# Nanobody mutations at a strand and loop site on GltR

An arginine on a β-strand, next to a short loop, marked the site studied on the HTH-type transcriptional regulator GltR from Rhodobacterales. The binder was a nanobody, numbered sequentially rather than by an antibody scheme. All structures, and all verdicts on whether a mutation strengthened, weakened or maintained binding, came from calculation rather than experiment.

Target sequence: MDISLIKTFIEVARTGSFVAASSRLFVTQSAVSLRIQRLEDSLGHPLFIRSKAGAVLTPEGTQFERYALSLLKIWEEARQQISIPEGYTRAFYVGAEYSLWPLLGFAGWTPYRGPCPN

Starting nanobody: QVQLQESGGGLVQAGGSLRLSCAASGSVSNIIIMGWYRQAPGKQRELVAHSHRTGITKYADSVKGRFTISRDNAKNTVYLQMNSLKPEDTAVYYCNAGKLRSARWADDYWGQGTQVTVSS

Modelled complex:
Amino acid sequence: MDISLIKTFIEVARTGSFVAASSRLFVTQSAVSLRIQRLEDSLGHPLFIRSKAGAVLTPEGTQFERYALSLLKIWEEARQQISIPEGYTRAFYVGAEYSLWPLLGFAGWTPYRGPCPN
Amino acid sequence: QVQLQESGGGLVQAGGSLRLSCAASGSVSNIIIMGWYRQAPGKQRELVAHSHRTGITKYADSVKGRFTISRDNAKNTVYLQMNSLKPEDTAVYYCNAGKLRSARWADDYWGQGTQVTVSS
Repeated sequence: MDISLIKTFIEVARTGSFVAASSRLFVTQSAVSLRIQRLEDSLGHPLFIRSKAGAVLTPEGTQFERYALSLLKIWEEARQQISIPEGYTRAFYVGAEYSLWPLLGFAGWTPYRGPCPN
Repeated sequence: QVQLQESGGGLVQAGGSLRLSCAASGSVSNIIIMGWYRQAPGKQRELVAHSHRTGITKYADSVKGRFTISRDNAKNTVYLQMNSLKPEDTAVYYCNAGKLRSARWADDYWGQGTQVTVSS
């Protein structure tokens, strides 16, 4: 599963348009259509109903949107966490949030962010 | 073939309210989406709100909290309650209905539009 499929799904759902999504993602409309088709094939259900007016979510698409948003948040948090230098920043951040903890042996979080909510 | 008749547009002062309605007639089976689009002069038509037959709704960010869409499936009618109107809401409002042709495709039907003008 390529995260670009999830990002593309979210953008089509947000804009209601394959054309608008392609512009925002800097890819062709054909690429957007292919990514959505791959996602629908992987899930075994259509996620959009298409018309000349645009694209709207199916009931299955509406269900999946919640998971897609969560998947993207988890992906972005994971990428951010592996980019933090080991030791110093994670130790300081966890210590600030858990005043009873020593500054050692913990996973890092930013001072203004909590854990992923959903 | 689906025909859509809008009503309820007009002139209103900023901060006021209007209620649009749109009734579908003709071959109304399998209308799964009903909603409202708007087009201001010189701008592209944009989604305002839509309601799926199952009751799921979606709104443009610019109207969330001010507009409410509701739908009567038995009458094939959709309503748009527009509160706290702003001059930026001035546009022709078009009713749209999406009738399923297949699992993935719908045909769009459009009303003639109703003018909403918000004066400051």

The nanobody's CDR3 ran along the target's Ile49–Arg50 strand and Ser51–Ala53 loop. CDR1 touched target Ile49 and Val56, while CDR2 reached from Val56 to helical Pro59, Thr62, Glu65 and Ala13. Each round mutated the best nanobody so far, called the parent sequence.

## 1. p.His52Tyr/p.Leu100Glu/p.Arg104Leu

In CDR2, His52 rested on target Pro59. In CDR3, Leu100 lay against target Ile49, while Arg104 formed a salt bridge with target Glu40, touched Pro46 and hydrogen-bonded to Arg50 through the backbone. The predicted effect was strongly negative. No reliable pose emerged. Placing a charge against an isoleucine may have been costly, but the mutations could not be separated.

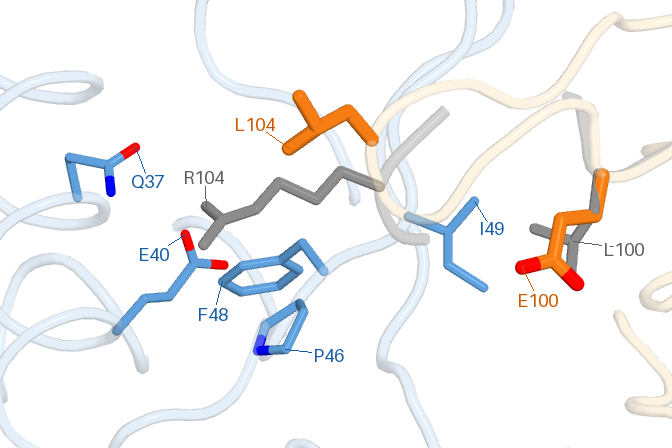
p.Arg104Leu and p.Leu100Glu overlaid on the parent pose near target Glu40, Pro46 and Ile49, with old side chains gray, new ones orange and target residues blue. Dashes in these pictures mark polar contacts in a single prediction; some don't hold up in repeat predictions, and the text doesn't count them.

## 2. p.Leu100Trp

Leu100, the CDR3 partner of target Ile49, was changed alone to tryptophan. The calculation heavily disfavored it. The variant could not be placed with confidence, suggesting that the indole was too bulky for this spot.

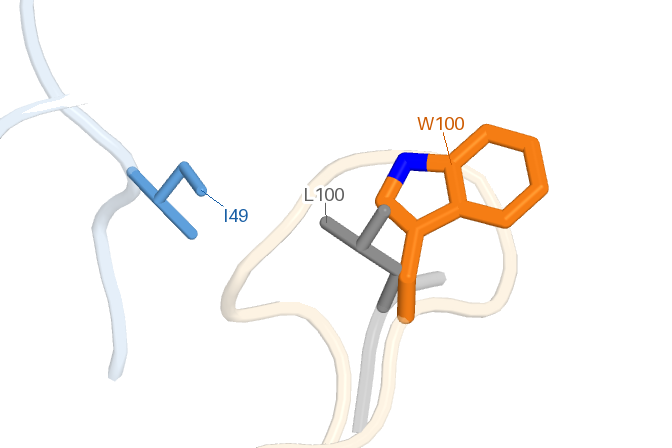
p.Leu100Trp overlaid on the parent pose beside target Ile49.

## 3. p.Ile56His/p.Trp105Arg/p.Ala106Gln

Ile56 in CDR2 contacted target Thr62. In CDR3, Trp105 covered target Arg50 and Ser51, and Ala106 paired with the Arg50 backbone. This variant ranked far worse and yielded no dependable complex. Three nonpolar side chains had become polar, including a positive charge beside the target's arginine, and any of them could have been responsible.

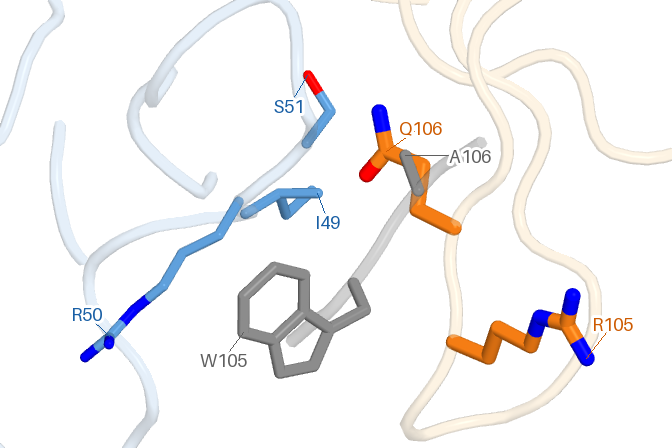
p.Ala106Gln and p.Trp105Arg overlaid on the parent pose along target Ile49, Arg50 and Ser51.

## 4. p.Ala106Ser

Serine added a hydroxyl to CDR3 Ala106, whose backbone bonded to that of target Arg50. The mutation was expected to reduce affinity. The backbone bond survived and binder Ile56 gained contact with target Pro59, so the contacts did not explain the decline. The hydroxyl may have lacked a partner.

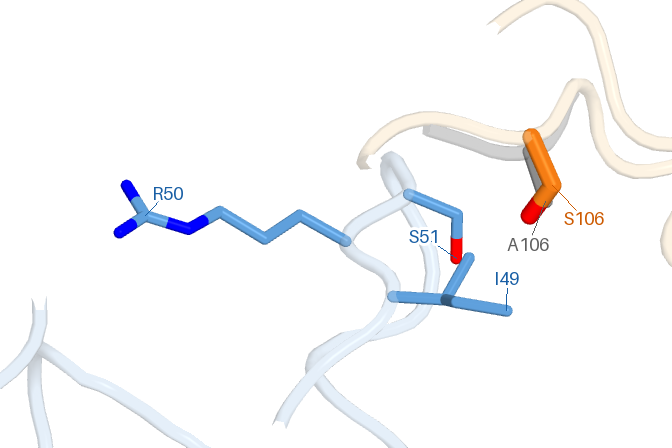
p.Ala106Ser beside target Ile49, Arg50 and Ser51.

## 5. p.Asp108Asn

Asp108 in CDR3 hydrogen-bonded to target Ser51 and the backbone of Lys52 and Ala53, and also leaned on Ala53. Replacing it with its neutral amide was predicted to be very harmful. No convincing pose remained. A carboxylate can accept hydrogen bonds on both oxygens, which probably suited this loop better than asparagine's mix of donor and acceptor.

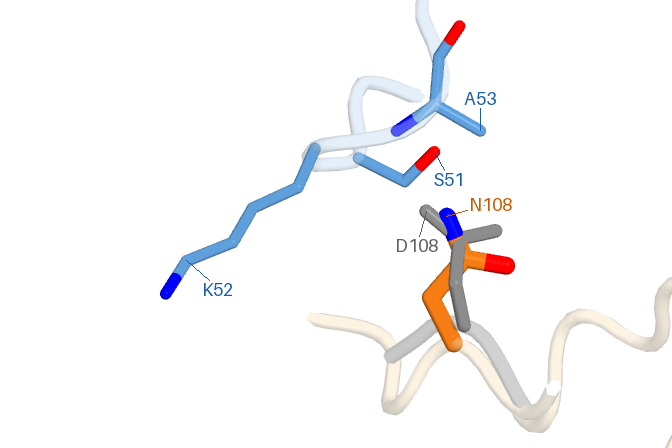
p.Asp108Asn overlaid on the parent pose at target Ser51, Lys52 and Ala53.

## 6. p.Gly98Leu

Gly98 in CDR3 had no consistent contact with the target. With leucine there, the predicted effect was positive, and the variant became the parent sequence. Leu98 reached target Val56, probably filling empty space with a well-matched aliphatic side chain. Elsewhere, binder Ile56 gained target Pro59, and framework Trp110 lost touch with target Ala53.

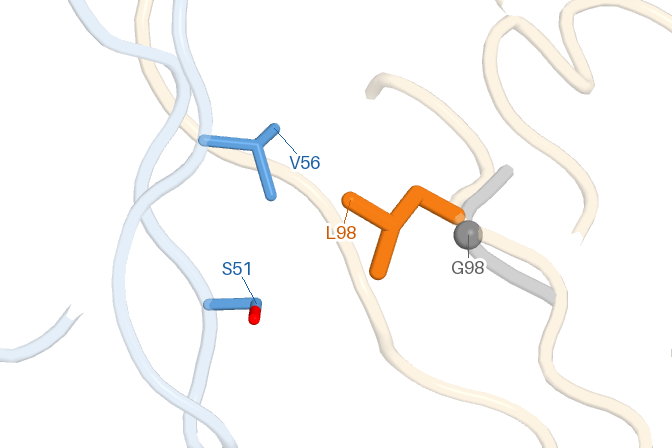
p.Gly98Leu near target Ser51 and Val56.

## 7. p.Ile32Ala/p.Lys58Arg/p.Arg104Gly

Ile32 in CDR1 touched target Ile49, and Lys58 in CDR2 bonded to the target Ala13 backbone. Arg104 in CDR3 engaged target Glu40, Pro46 and the Arg50 backbone. The calculation favored the combination, and all three mutations were carried forward.

Ala32 only grazed target Ile49. Arg58 kept the Ala13 bond and formed a salt bridge with target Glu65, which lysine had made in the starting model but not in the parent's. Gly104 retained only the backbone pairing. The Glu40 salt bridge thus appeared dispensable, although no single mutation could be credited.

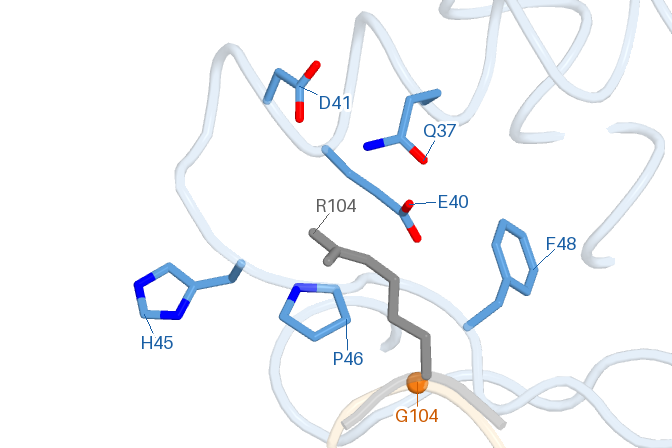
p.Arg104Gly near target Glu40, Pro46 and Phe48.

## 8. p.His52Thr

Threonine replaced CDR2 His52, whose ring lay on target Pro59. Affinity was expected to fall sharply. Thr52 made no lasting contact, and binder Ile56 also lost Pro59. The shorter side chain apparently could not reach the proline, loosening this part of CDR2.

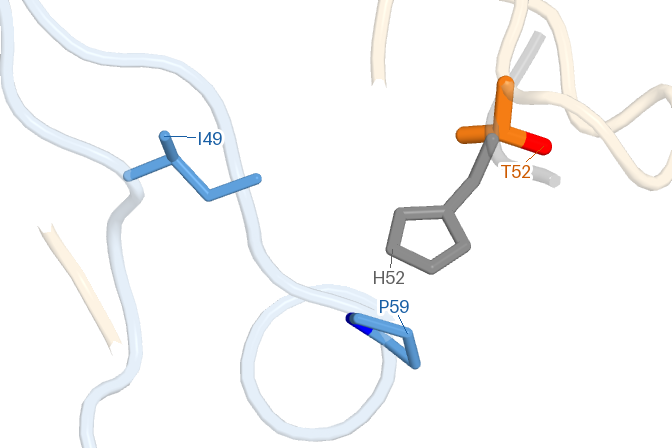
p.His52Thr with target Ile49 and Pro59.

## 9. p.Gly104Leu

Gly104 in CDR3 met the target only through its backbone bond with Arg50. The leucine variant ranked worse. Leu104 kept that bond and touched target Pro46. Binder His52 gained contact with target Thr58 and hydrogen bonds to Thr62 and the Leu57 backbone, but binder His50 lost target Val56. Despite the added contacts, the loop may have fitted better with glycine's conformational freedom.

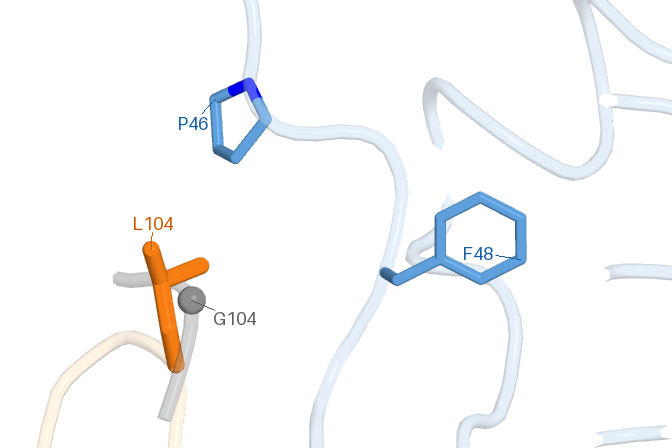
p.Gly104Leu beside target Pro46 and Phe48.

## 10. p.His50Phe/p.Gly104Glu/p.Asp108Asn

His50 in CDR2 rested on target Val56. In CDR3, Gly104 paired with target Arg50, and Asp108 touched target Ser51 and Ala53 and bonded to the Lys52 backbone. Together the mutations were strongly disfavored, and the model settled on no trustworthy pose. Since p.Asp108Asn alone had done the same in round 5, little could be concluded about the other two.

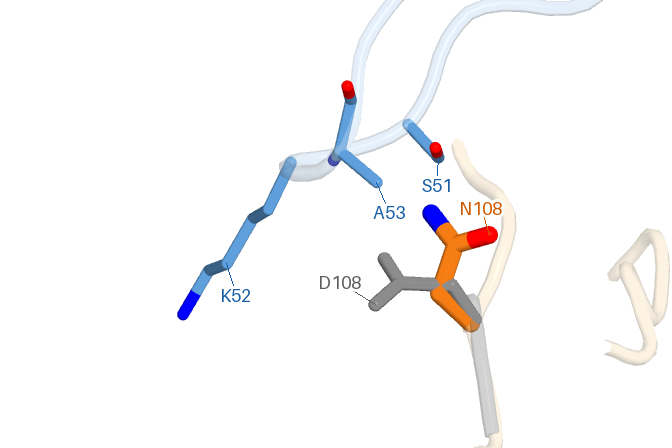
p.Asp108Asn overlaid on the parent pose against target Ser51, Lys52 and Ala53.

## 11. p.Arg58Lys

Arg58 in CDR2, which bound target Glu65 and the Ala13 backbone, was returned to lysine. The reversion was predicted to be harmless but no improvement, so arginine stayed. Lys58 kept the Ala13 bond without the salt bridge. Either basic residue seemed adequate, implying that the gain in round 7 came mainly from position 32, position 104 or both.

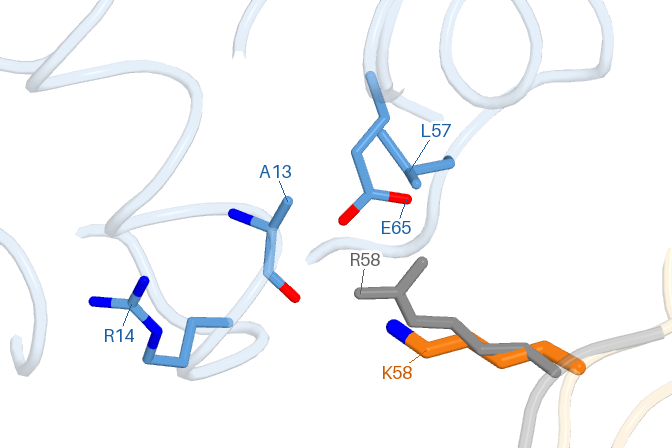
p.Arg58Lys among target Ala13, Arg14, Leu57 and Glu65.

## 12. p.Asp108Leu

Leucine took the place of CDR3 Asp108 against the target's Ser51–Ala53 loop. A large loss of affinity was expected. The binding pose became uncertain, plausibly because a hydrocarbon side chain could offer the loop no hydrogen bonds.

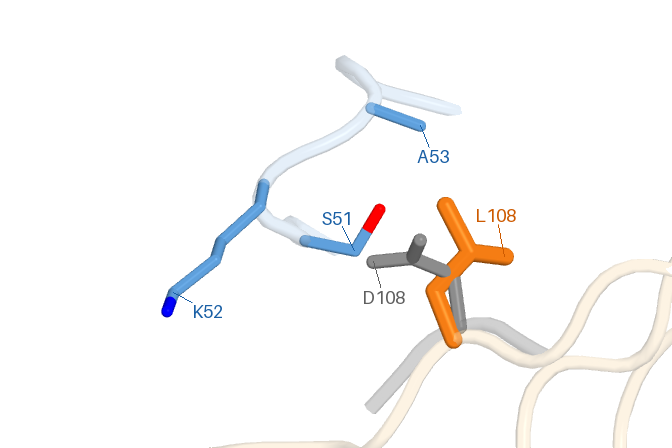
p.Asp108Leu overlaid on the parent pose at target Ser51, Lys52 and Ala53.

## 13. p.Ile56Leu/p.Leu98Phe/p.Asp108Thr

Ile56 in CDR2 touched target Pro59 and Thr62. In CDR3, Leu98 contacted target Val56, and Asp108 held the target's Ser51–Ala53 loop. The variant ranked far below the parent sequence.

Leu56 traded target Thr62 for Gln63, Phe98 added target Ser51, and Thr108 merely touched target Ala53. Binder His52 gained target Thr58 and Thr62, and binder Trp105 gained target Ser51. Given rounds 5 and 12, losing the aspartate's hydrogen bonding was the likeliest cause, though it was not isolated here.

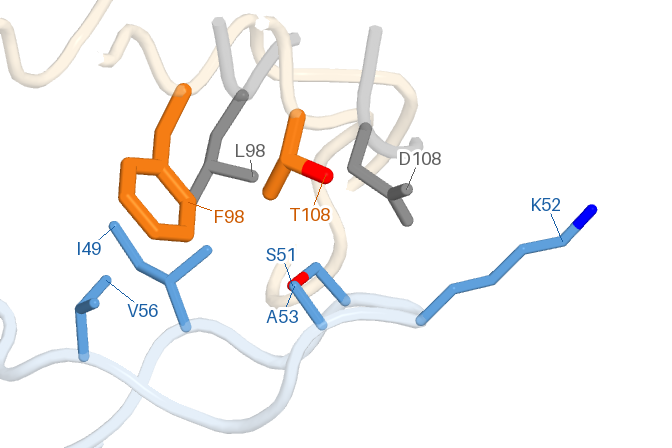
p.Asp108Thr and p.Leu98Phe near target Ser51, Lys52, Ala53 and Val56.

## 14. p.Leu100Ser

Leu100 in CDR3, still against target Ile49, was shortened to serine. This was predicted to be highly harmful. Ser100 had no stable contact, and new contacts from binder Ile56 to target Gln63 and binder Arg58 to target Thr62 did not compensate. Serine was probably too small and polar to cover the isoleucine.

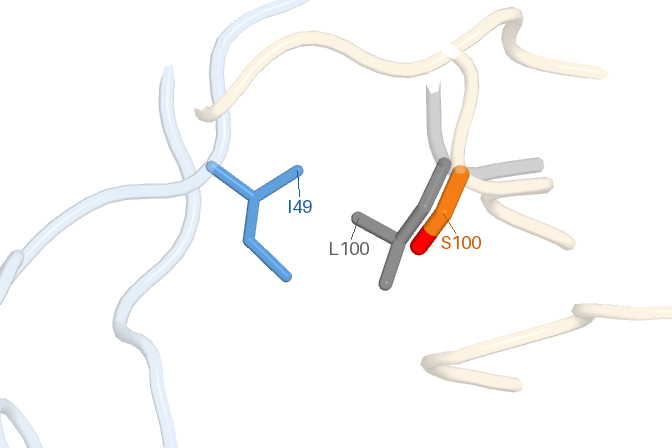
p.Leu100Ser beside target Ile49.

## 15. p.Ala103Pro

Proline was introduced at CDR3 Ala103, which only brushed target Pro46. The mutation was expected to enhance affinity and entered the parent sequence. Pro103 remained just as peripheral, so contacts did not account for the gain. Its ring may have restrained CDR3 in a shape suited to pairing with the target strand.

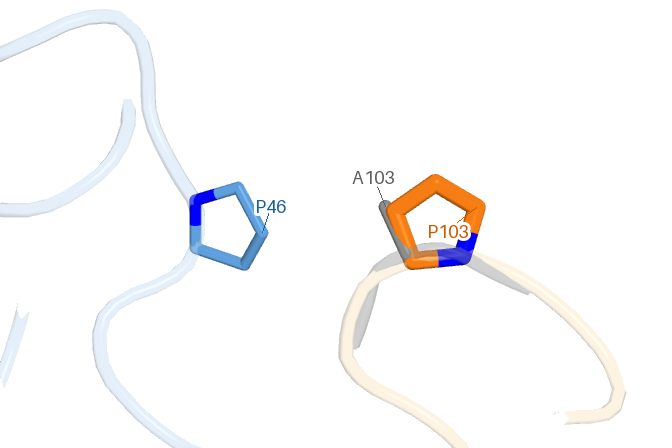
p.Ala103Pro near target Pro46, with the earlier binder overlaid on the new pose.

## 16. p.Leu100Phe

Phenylalanine replaced CDR3 Leu100 at its contact with target Ile49. The predicted effect was markedly negative. Phe100 still touched Ile49, and binder Arg58 gained target Leu57, so no lost contact explained the result. Together with the tryptophan and serine variants, it suggested that this position needed leucine's size and shape as well as its hydrophobicity.

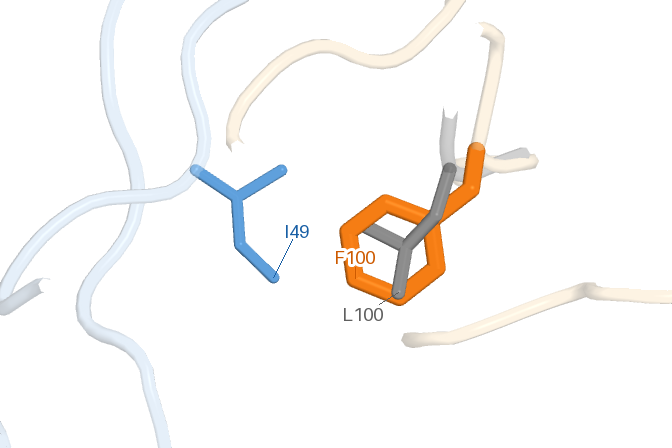
p.Leu100Phe against target Ile49.

## The best design and what the site favored

The best design came from round 15 and carried p.Ile32Ala/p.Lys58Arg/p.Gly98Leu/p.Ala103Pro/p.Arg104Gly. It ranked far better than the starting nanobody, and its interface was predicted with confidence.

Best nanobody: QVQLQESGGGLVQAGGSLRLSCAASGSVSNIAIMGWYRQAPGKQRELVAHSHRTGITRYADSVKGRFTISRDNAKNTVYLQMNSLKPEDTAVYYCNALKLRSPGWADDYWGQGTQVTVSS

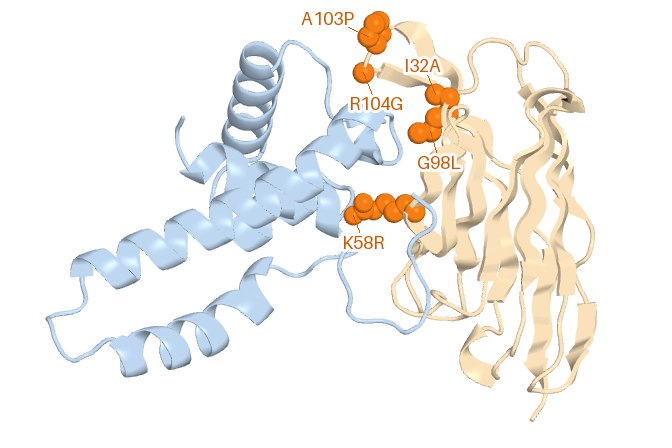
The whole final complex, with the target pale blue, the binder pale orange and side chains that differ from the start shown as orange spheres.

The predictions favored a CDR3 that paired with the target Arg50 backbone through Gly104 and Ala106, with proline just before it at 103 and Trp105 lying over the arginine. They called for aspartate at binder position 108 to hydrogen-bond with the target's Ser51–Ala53 loop, and leucines at 100 and 98 to cover target Ile49 and Val56. In CDR2, they favored histidine at 52 against target Pro59 and accepted either arginine or lysine at 58. Binder Ile33 and His50 on target Val56, Ile56 on target Pro59 and Thr62, and Trp110 on target Ala53 completed the interface, but these, like Trp105, were never varied alone.

The calculations argued against neutral replacements for the binder's Asp108, aromatic or small polar residues at 100, threonine at 52, leucine in place of Gly104 and serine at 106. Extra contacts did not by themselves improve predicted affinity.